# Swaps in a nanobody against acidic phospholipase A2 CM-II

The nanobody covers a surface of Bitis acidic phospholipase A2 CM-II made of helices and loops, where aromatic and aliphatic side chains lie beside exposed backbone and a lysine. All structures and binding outcomes here are predicted rather than measured.

Target sequence: DLTQFGNMINKMGQSVFDYIYYGCYCGWGGQGKPRDATDRCCFVHDCCYGKMGTYDTKWTSYKYEFQDGDIICGDKDPQKKELCECDRVAAICFANSRNTYNSKYFGYSSSKCTETEQC

Starting nanobody: QVQLQESGGGLVQAGGSLRLSCAKSGRTVDIDAMGWFRQAPGKEREFVAAIIFILDSSNYADSVKGRFTILRDKGMNTAYLQMNSLEPEDTAVYYCAATSFGGGGLPSELFWGQGTQVTVSS

Predicted structure:
Amino acid sequence: DLTQFGNMINKMGQSVFDYIYYGCYCGWGGQGKPRDATDRCCFVHDCCYGKMGTYDTKWTSYKYEFQDGDIICGDKDPQKKELCECDRVAAICFANSRNTYNSKYFGYSSSKCTETEQC
Amino acid sequence: QVQLQESGGGLVQAGGSLRLSCAKSGRTVDIDAMGWFRQAPGKEREFVAAIIFILDSSNYADSVKGRFTILRDKGMNTAYLQMNSLEPEDTAVYYCAATSFGGGGLPSELFWGQGTQVTVSS
């Protein structure tokens, strides 16, 4: 669920707040082309959720653990495991992309988000 | 259509206080986060504060930490920004933002208010 995703982001060393108003895709479903590596993390995450259709990605809780700096998606339910993997990939992606995070994309205007990229 | 309306801006002396309000109206949408941004003349819009409702967690720009507090109505349709110890450098148009993260087939959405002027005189 959203709380679990937020905790993953924090456990990977990042603030959730850096990613709720970022670029064309972080914090909202977005449009346009992702602006940078961080924004692409959000784009991929949105696509990952989109593959799950009407599944309750926001509120469904899954089983996961933190182990040796990694996130382990151990839920036996295939859909819950898939959801966990969407969140895990994004949390790791944010940490790996921190080097190019640019505050100019924080609070970015949606009017600059043109030429929408498809999943 | 969703509308965000800011209020509570105005002219205040340095060291004074103001409380901004942001009220959501229009289409029913579950709002997951609200925040405040500001833009001074000739500058880019900058982050001030945000709150994520489900986490009951808030974050602030370094320039306002200890002076500003973001608050929300328990009904989750109104956010407030309590601004204390105001300085001339806080002079700006303050914009409210609200976000629905989506999920379950619902789109995520970002809404902006029209802004309210805050002017801090020396």

Numbering is sequential along each chain, not by an antibody scheme. At the start, the binder's CDR2 covers target Thr3, Val16, Phe17, Ile20 and Trp59, while CDR3 reaches Leu2, Ile20, Gly27 through Gly29, and Tyr55. CDR1 forms a salt bridge with target Lys58, and the framework rests against target Tyr21, Phe106 and Gly107. Every swap is in the binder, and each mutant is compared with the parent, the best design up to that point.

## Isoleucine 54 to valine, serine 57 to alanine

This pair of CDR2 swaps is superior by the score, and the mutant becomes the parent. Val54 keeps the contact with target Trp59, and Ala57 stays against target Phe17. Shedding a hydroxyl may suit that aromatic neighbour, but neither swap can be credited alone.

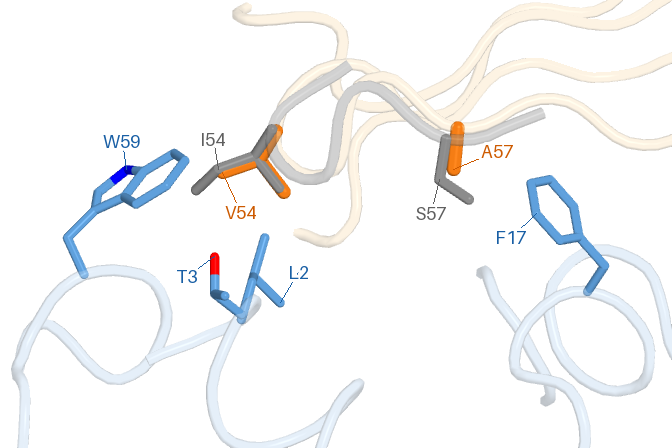
Isoleucine 54 to valine and serine 57 to alanine, with old side chains gray, new ones orange, and target Leu2, Thr3, Phe17 and Trp59 blue. Each close-up shows one of several predicted models, with close polar atoms joined by dashes; the description keeps to bonds found in a majority of the models.

## Serine 108 to leucine

The calculation disfavors leucine at this CDR3 position. Like serine, it lies against target Trp28 and Gly29. It adds a backbone hydrogen bond with Gly29, and binder Gly102 gains one to target Lys58. These gains leave the result unexplained, though the extra bulk may be awkward for the loop.

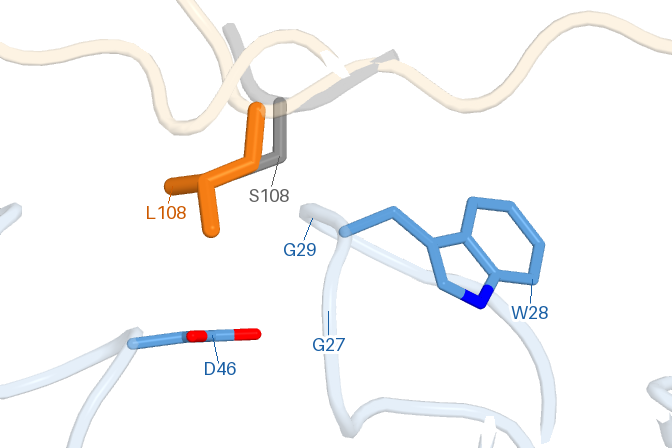
Serine 108 to leucine, beside target Gly27, Trp28, Gly29 and Asp46.

## Aspartate 32 to arginine, asparagine 59 to glutamine

Together these swaps are far inferior by the score. In the parent, Asp32 of CDR1 pairs with target Lys58, and Asn59 of CDR2 rests on target Phe17. The mutant cannot be placed reliably on the target. Repulsion between arginine and lysine is a likely cause, although the glutamine may contribute.

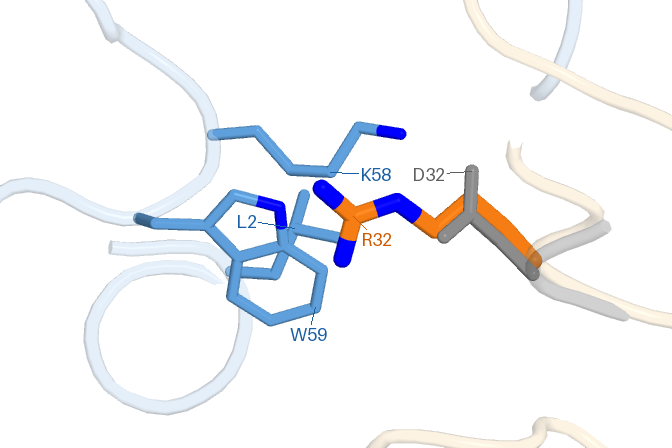
Aspartate 32 to arginine, overlaid on the parent's pose near target Leu2, Lys58 and Trp59.

## Glycine 103 to leucine

Leucine at 103 is disfavored, so the parent stays. The CDR3 glycine only grazes target Tyr55 and Thr57. Leucine leans on target Lys58, which also gains a hydrogen bond from the backbone of binder Phe101. However, binder Gly104 and Gly105 lose their backbone bonds to target Tyr55 and Gly53, and binder Ser108 loses its packing against target Gly29. The loop seems to rearrange to fit the side chain.

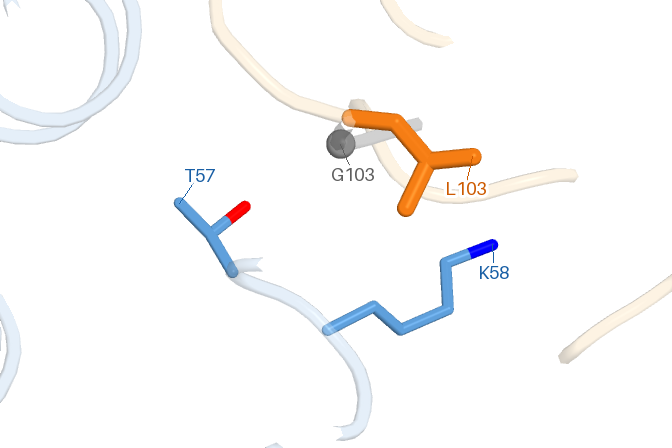
Glycine 103 to leucine, with target Thr57 and Lys58.

## Serine 58 to phenylalanine, glycine 105 to alanine

By the score, this mutant is inferior to the parent. Binder position 58 in CDR2 hardly reaches target Phe17 with either side chain. In CDR3, Ala105 gives up glycine's backbone hydrogen bond with target Gly53 and only brushes Thr54, while binder Ser108 loses its packing on target Gly29. Those losses could account for the result.

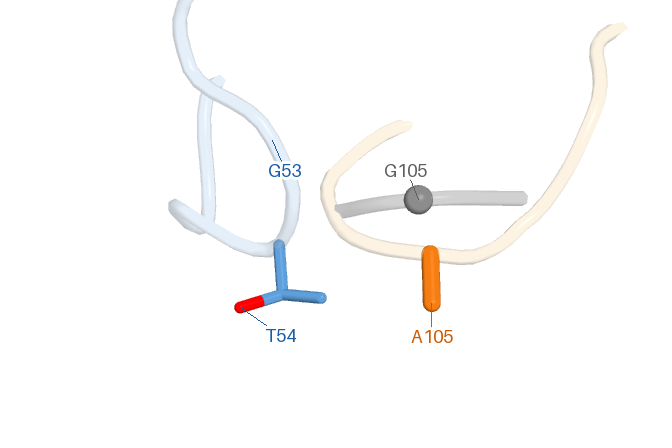
Glycine 105 to alanine, next to target Gly53 and Thr54.

## Phenylalanine 101 to asparagine

Asparagine at 101 is strongly disfavored by the calculation. The parent's CDR3 ring nestles against target Leu2, Ile20 and Gly27, whereas the mutant has no dependable predicted placement. A small polar amide presumably cannot replace the ring on this nonpolar patch.

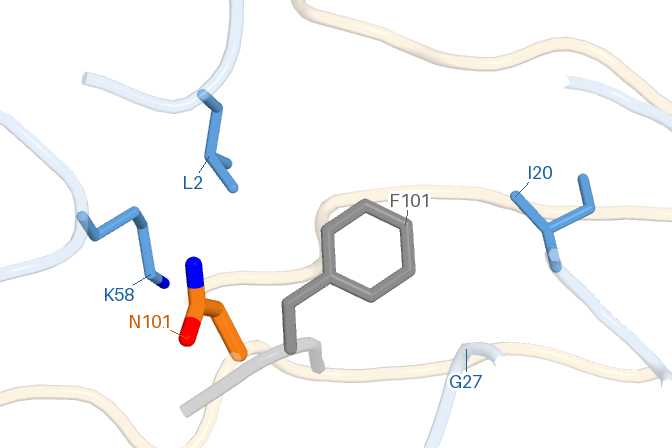
Phenylalanine 101 to asparagine, overlaid on the parent's pose among target Leu2, Ile20, Gly27 and Lys58.

## Isoleucine 52 to threonine, glycine 104 to leucine

The double mutant is far inferior by the score. In the parent, Ile52 of CDR2 covers target Val16, Phe17 and Ile20, and Gly104 of CDR3 bonds to the backbone of target Tyr55. The mutant's pose is too uncertain to assign contacts. A hydroxyl on the hydrophobic patch, crowding in the loop, or both could be responsible.

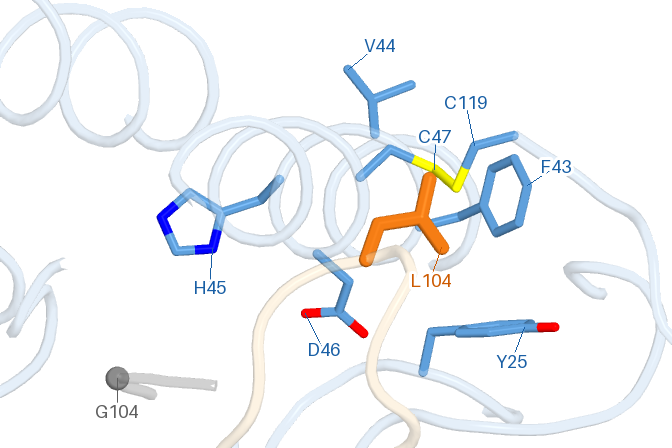
Glycine 104 to leucine, overlaid on the parent's pose near target Tyr25, Phe43 through Cys47, and Cys119.

## Threonine 99 to alanine, glycine 105 to aspartate

The calculation favors the parent over these two CDR3 swaps. Ala99 still touches target Tyr21 but lacks threonine's hydrogen bond to it. Asp105 rests on target Thr54 and forfeits the backbone bond with Gly53. Binder Gly104 gains a backbone bond to target Thr57, apparently too little compensation.

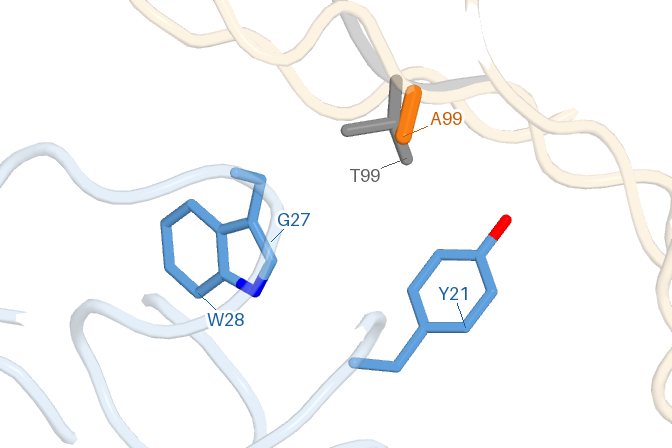
Threonine 99 to alanine, with target Tyr21, Gly27 and Trp28.

## Isoleucine 52 to valine, phenylalanine 101 to isoleucine

With both side chains made smaller, the mutant is inferior by the score. Val52 retains the contacts with target Val16, Phe17 and Ile20. Ile101 keeps target Leu2 and Gly27 and adds a backbone bond to Lys58, but no longer reaches Ile20. Thinner coverage of the nonpolar surface is a plausible cause.

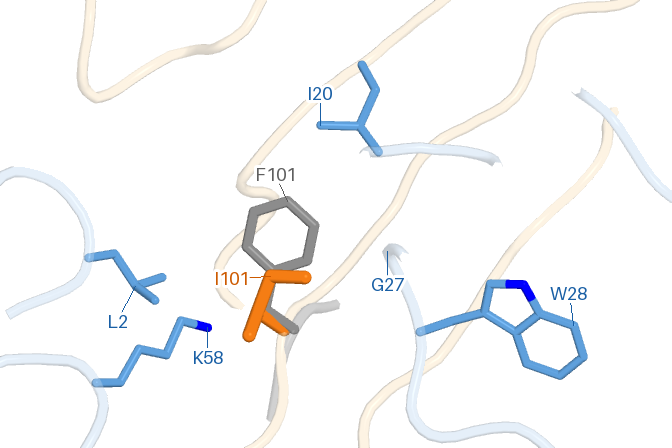
Phenylalanine 101 to isoleucine, among target Leu2, Ile20, Gly27, Trp28 and Lys58.

## Threonine 99 to serine, phenylalanine 101 to tryptophan

This combination is disfavored by the calculation. Trp101 preserves the contacts with target Leu2, Ile20 and Gly27 and adds a hydrogen bond to the Gly27 backbone. Ser99 loses the bond to target Tyr21 and only skims the surface. The cost may lie in that loss or in fitting the larger ring.

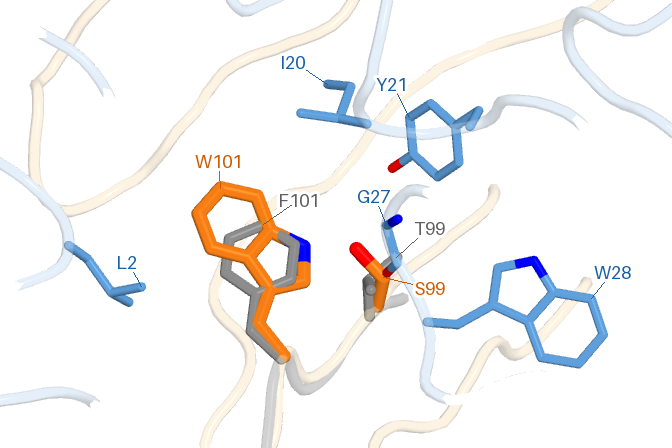
Phenylalanine 101 to tryptophan and threonine 99 to serine, with target Leu2, Ile20, Tyr21, Gly27 and Trp28.

## Methionine 34 to asparagine, valine 54 to histidine

The calculation favors this mutant, and both swaps pass into the parent. Where Val54 meets only target Trp59, His54 also spans Leu2 and Thr3. Binder Gly104 gains a backbone bond to target Thr57. Position 34 in CDR1 has only marginal contact with target Tyr21, before and after. The visible gains do not establish which swap matters.

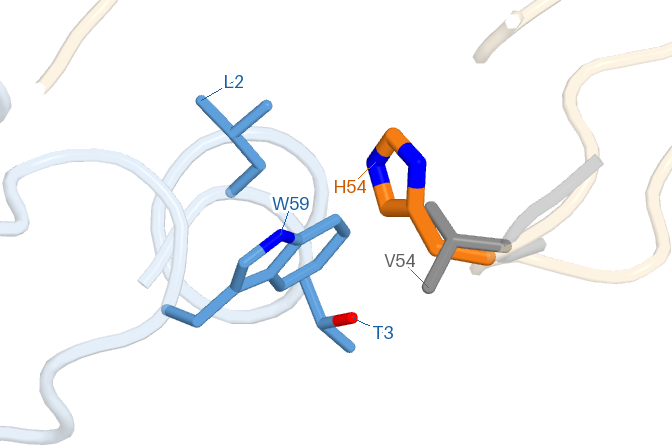
Valine 54 to histidine, beside target Leu2, Thr3 and Trp59.

## Histidine 54 to valine

Restoring valine leaves the score about level, and the parent keeps histidine. Val54 touches target Leu2 and Trp59 but not Thr3. Binder Gly104 loses its bond to target Thr57, while binder Asp32 gains packing against target Lys58. Since histidine is dispensable, the preceding gain probably owes more to Asn34, for reasons its contacts do not reveal.

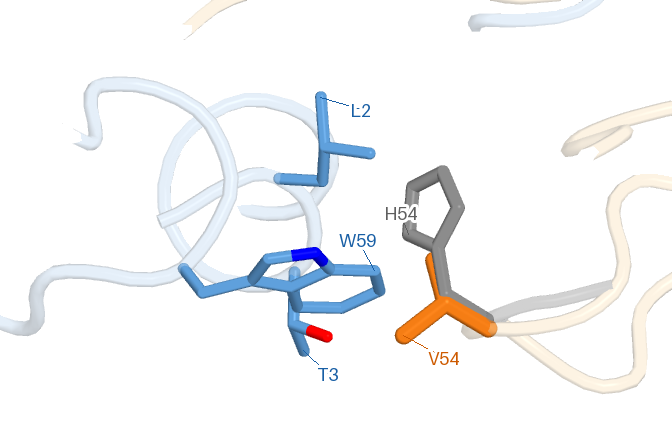
Histidine 54 to valine, beside target Leu2, Thr3 and Trp59.

## Serine 58 to tryptophan, glutamate 109 to phenylalanine

Adding these two aromatics makes the mutant far inferior by the score. Binder Trp58 engages target Phe17 as little as serine does. In CDR3, Glu109 grazes target Trp28, while Phe109 finds no consistent partner. Neither ring adds real packing, but the contacts do not explain so large a drop.

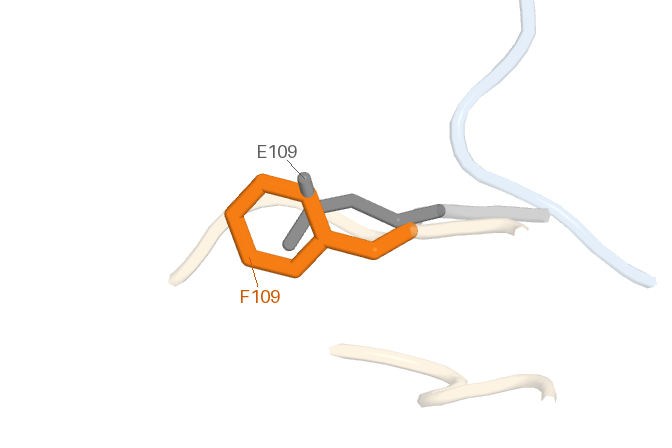
Glutamate 109 to phenylalanine, with no target residue near enough to draw.

## Serine 108 to glycine

Glycine at 108 is superior by the score and is carried forward. Contact actually shrinks: serine sits against target Trp28 and Gly29, which glycine scarcely meets, and binder Leu55 loses its packing on target Val16. Given that leucine is disfavored here, CDR3 may benefit from less bulk or from backbone angles open to glycine.

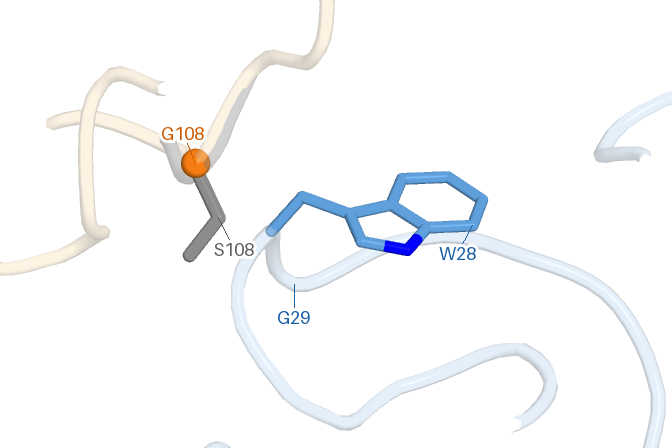
Serine 108 to glycine, next to target Trp28 and Gly29.

## Glycine 103 to serine, proline 107 to serine

The two CDR3 serines are heavily disfavored by the calculation. Gly103 lightly touches target Tyr49, Thr57 and Lys58, and Pro107 has no stable contact. Ser103 settles against target Lys58 and Ser107 against target Gly29, but binder Phe101 loses target Ile20. The glycine and proline may shape the loop so that this ring seats fully.

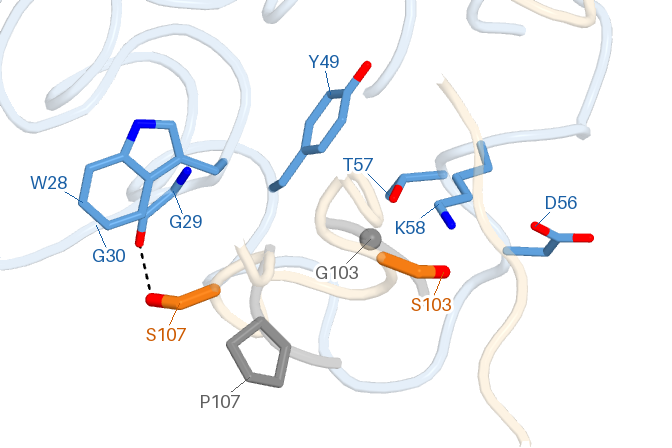
Glycine 103 to serine and proline 107 to serine, near target residues including Trp28, Gly29, Tyr49, Thr57 and Lys58.

## Leucine 106 to phenylalanine, proline 107 to serine

This CDR3 pair is inferior by the score and is not kept. Neither original residue holds a steady target contact. Binder Phe106 reaches target Tyr25, Gly29, Phe43, Asp46, Cys47 and Cys119, and Ser107 brushes target Gly29. Meanwhile binder Phe101, Gly104 and Gly105 lose their backbone bonds to target Lys58, Thr57 and Gly53. The new packing appears to draw the loop away from those partners.

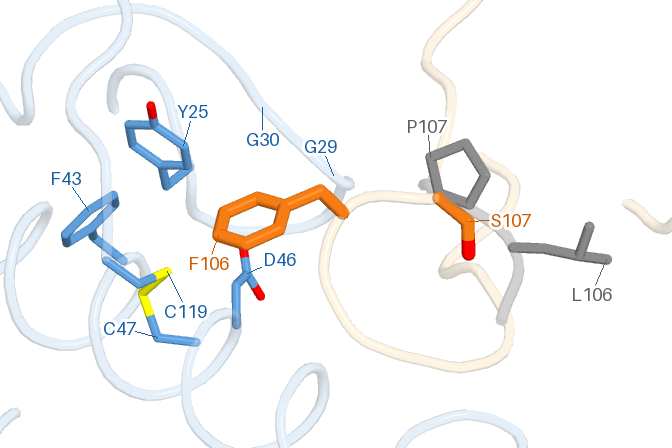
Leucine 106 to phenylalanine and proline 107 to serine, with the parent overlaid on the mutant's pose near target Tyr25, Gly29, Phe43, Asp46, Cys47 and Cys119.

## The resulting design and what the target asks for

The best design overall carries methionine 34 to asparagine, isoleucine 54 to histidine, serine 57 to alanine and serine 108 to glycine. By the score it is far superior to the start, and its interface is predicted with confidence.

Final nanobody: QVQLQESGGGLVQAGGSLRLSCAKSGRTVDIDANGWFRQAPGKEREFVAAIIFHLDASNYADSVKGRFTILRDKGMNTAYLQMNSLEPEDTAVYYCAATSFGGGGLPGELFWGQGTQVTVSS

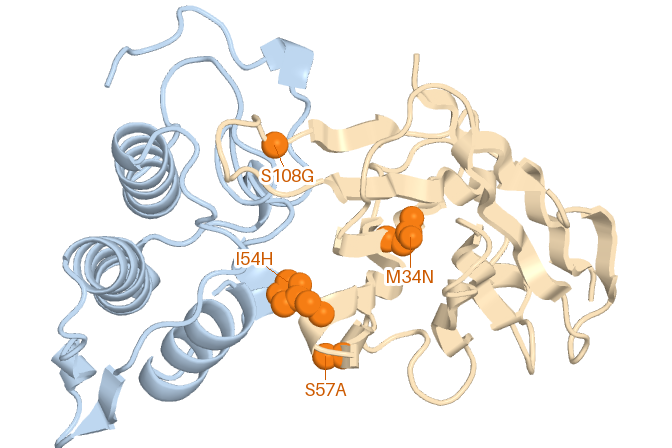
The final complex, with the target pale blue, the binder pale orange and side chains that differ from the start as orange spheres.

The predictions favor a hydrophobic centre, with binder Phe101 on target Leu2, Ile20 and Gly27, and binder Ile52 on target Val16, Phe17 and Ile20. Small Ala57 fits beside target Phe17, and either histidine or valine serves at 54 against target Trp59. The framework's Phe37 and Phe47 extend the packing, though no mutant tests them.

Around this centre, the favored designs keep acidic Asp32 opposite target Lys58, and threonine at 99 and asparagine at 34 near target Tyr21. In CDR3 they keep glycines at 103 through 105, a stretch whose backbone bonds to target Thr57 and Gly53, along with Pro107 and Gly108. Several of these preferences rest on paired swaps and remain tentative.

The predictions argue against a small polar residue at 101 and bulk at 103 or 108, and less directly against a positive charge at 32 or aromatics at 58 and 109. They also disfavor new side-chain packing that comes at the expense of CDR3's backbone hydrogen bonds.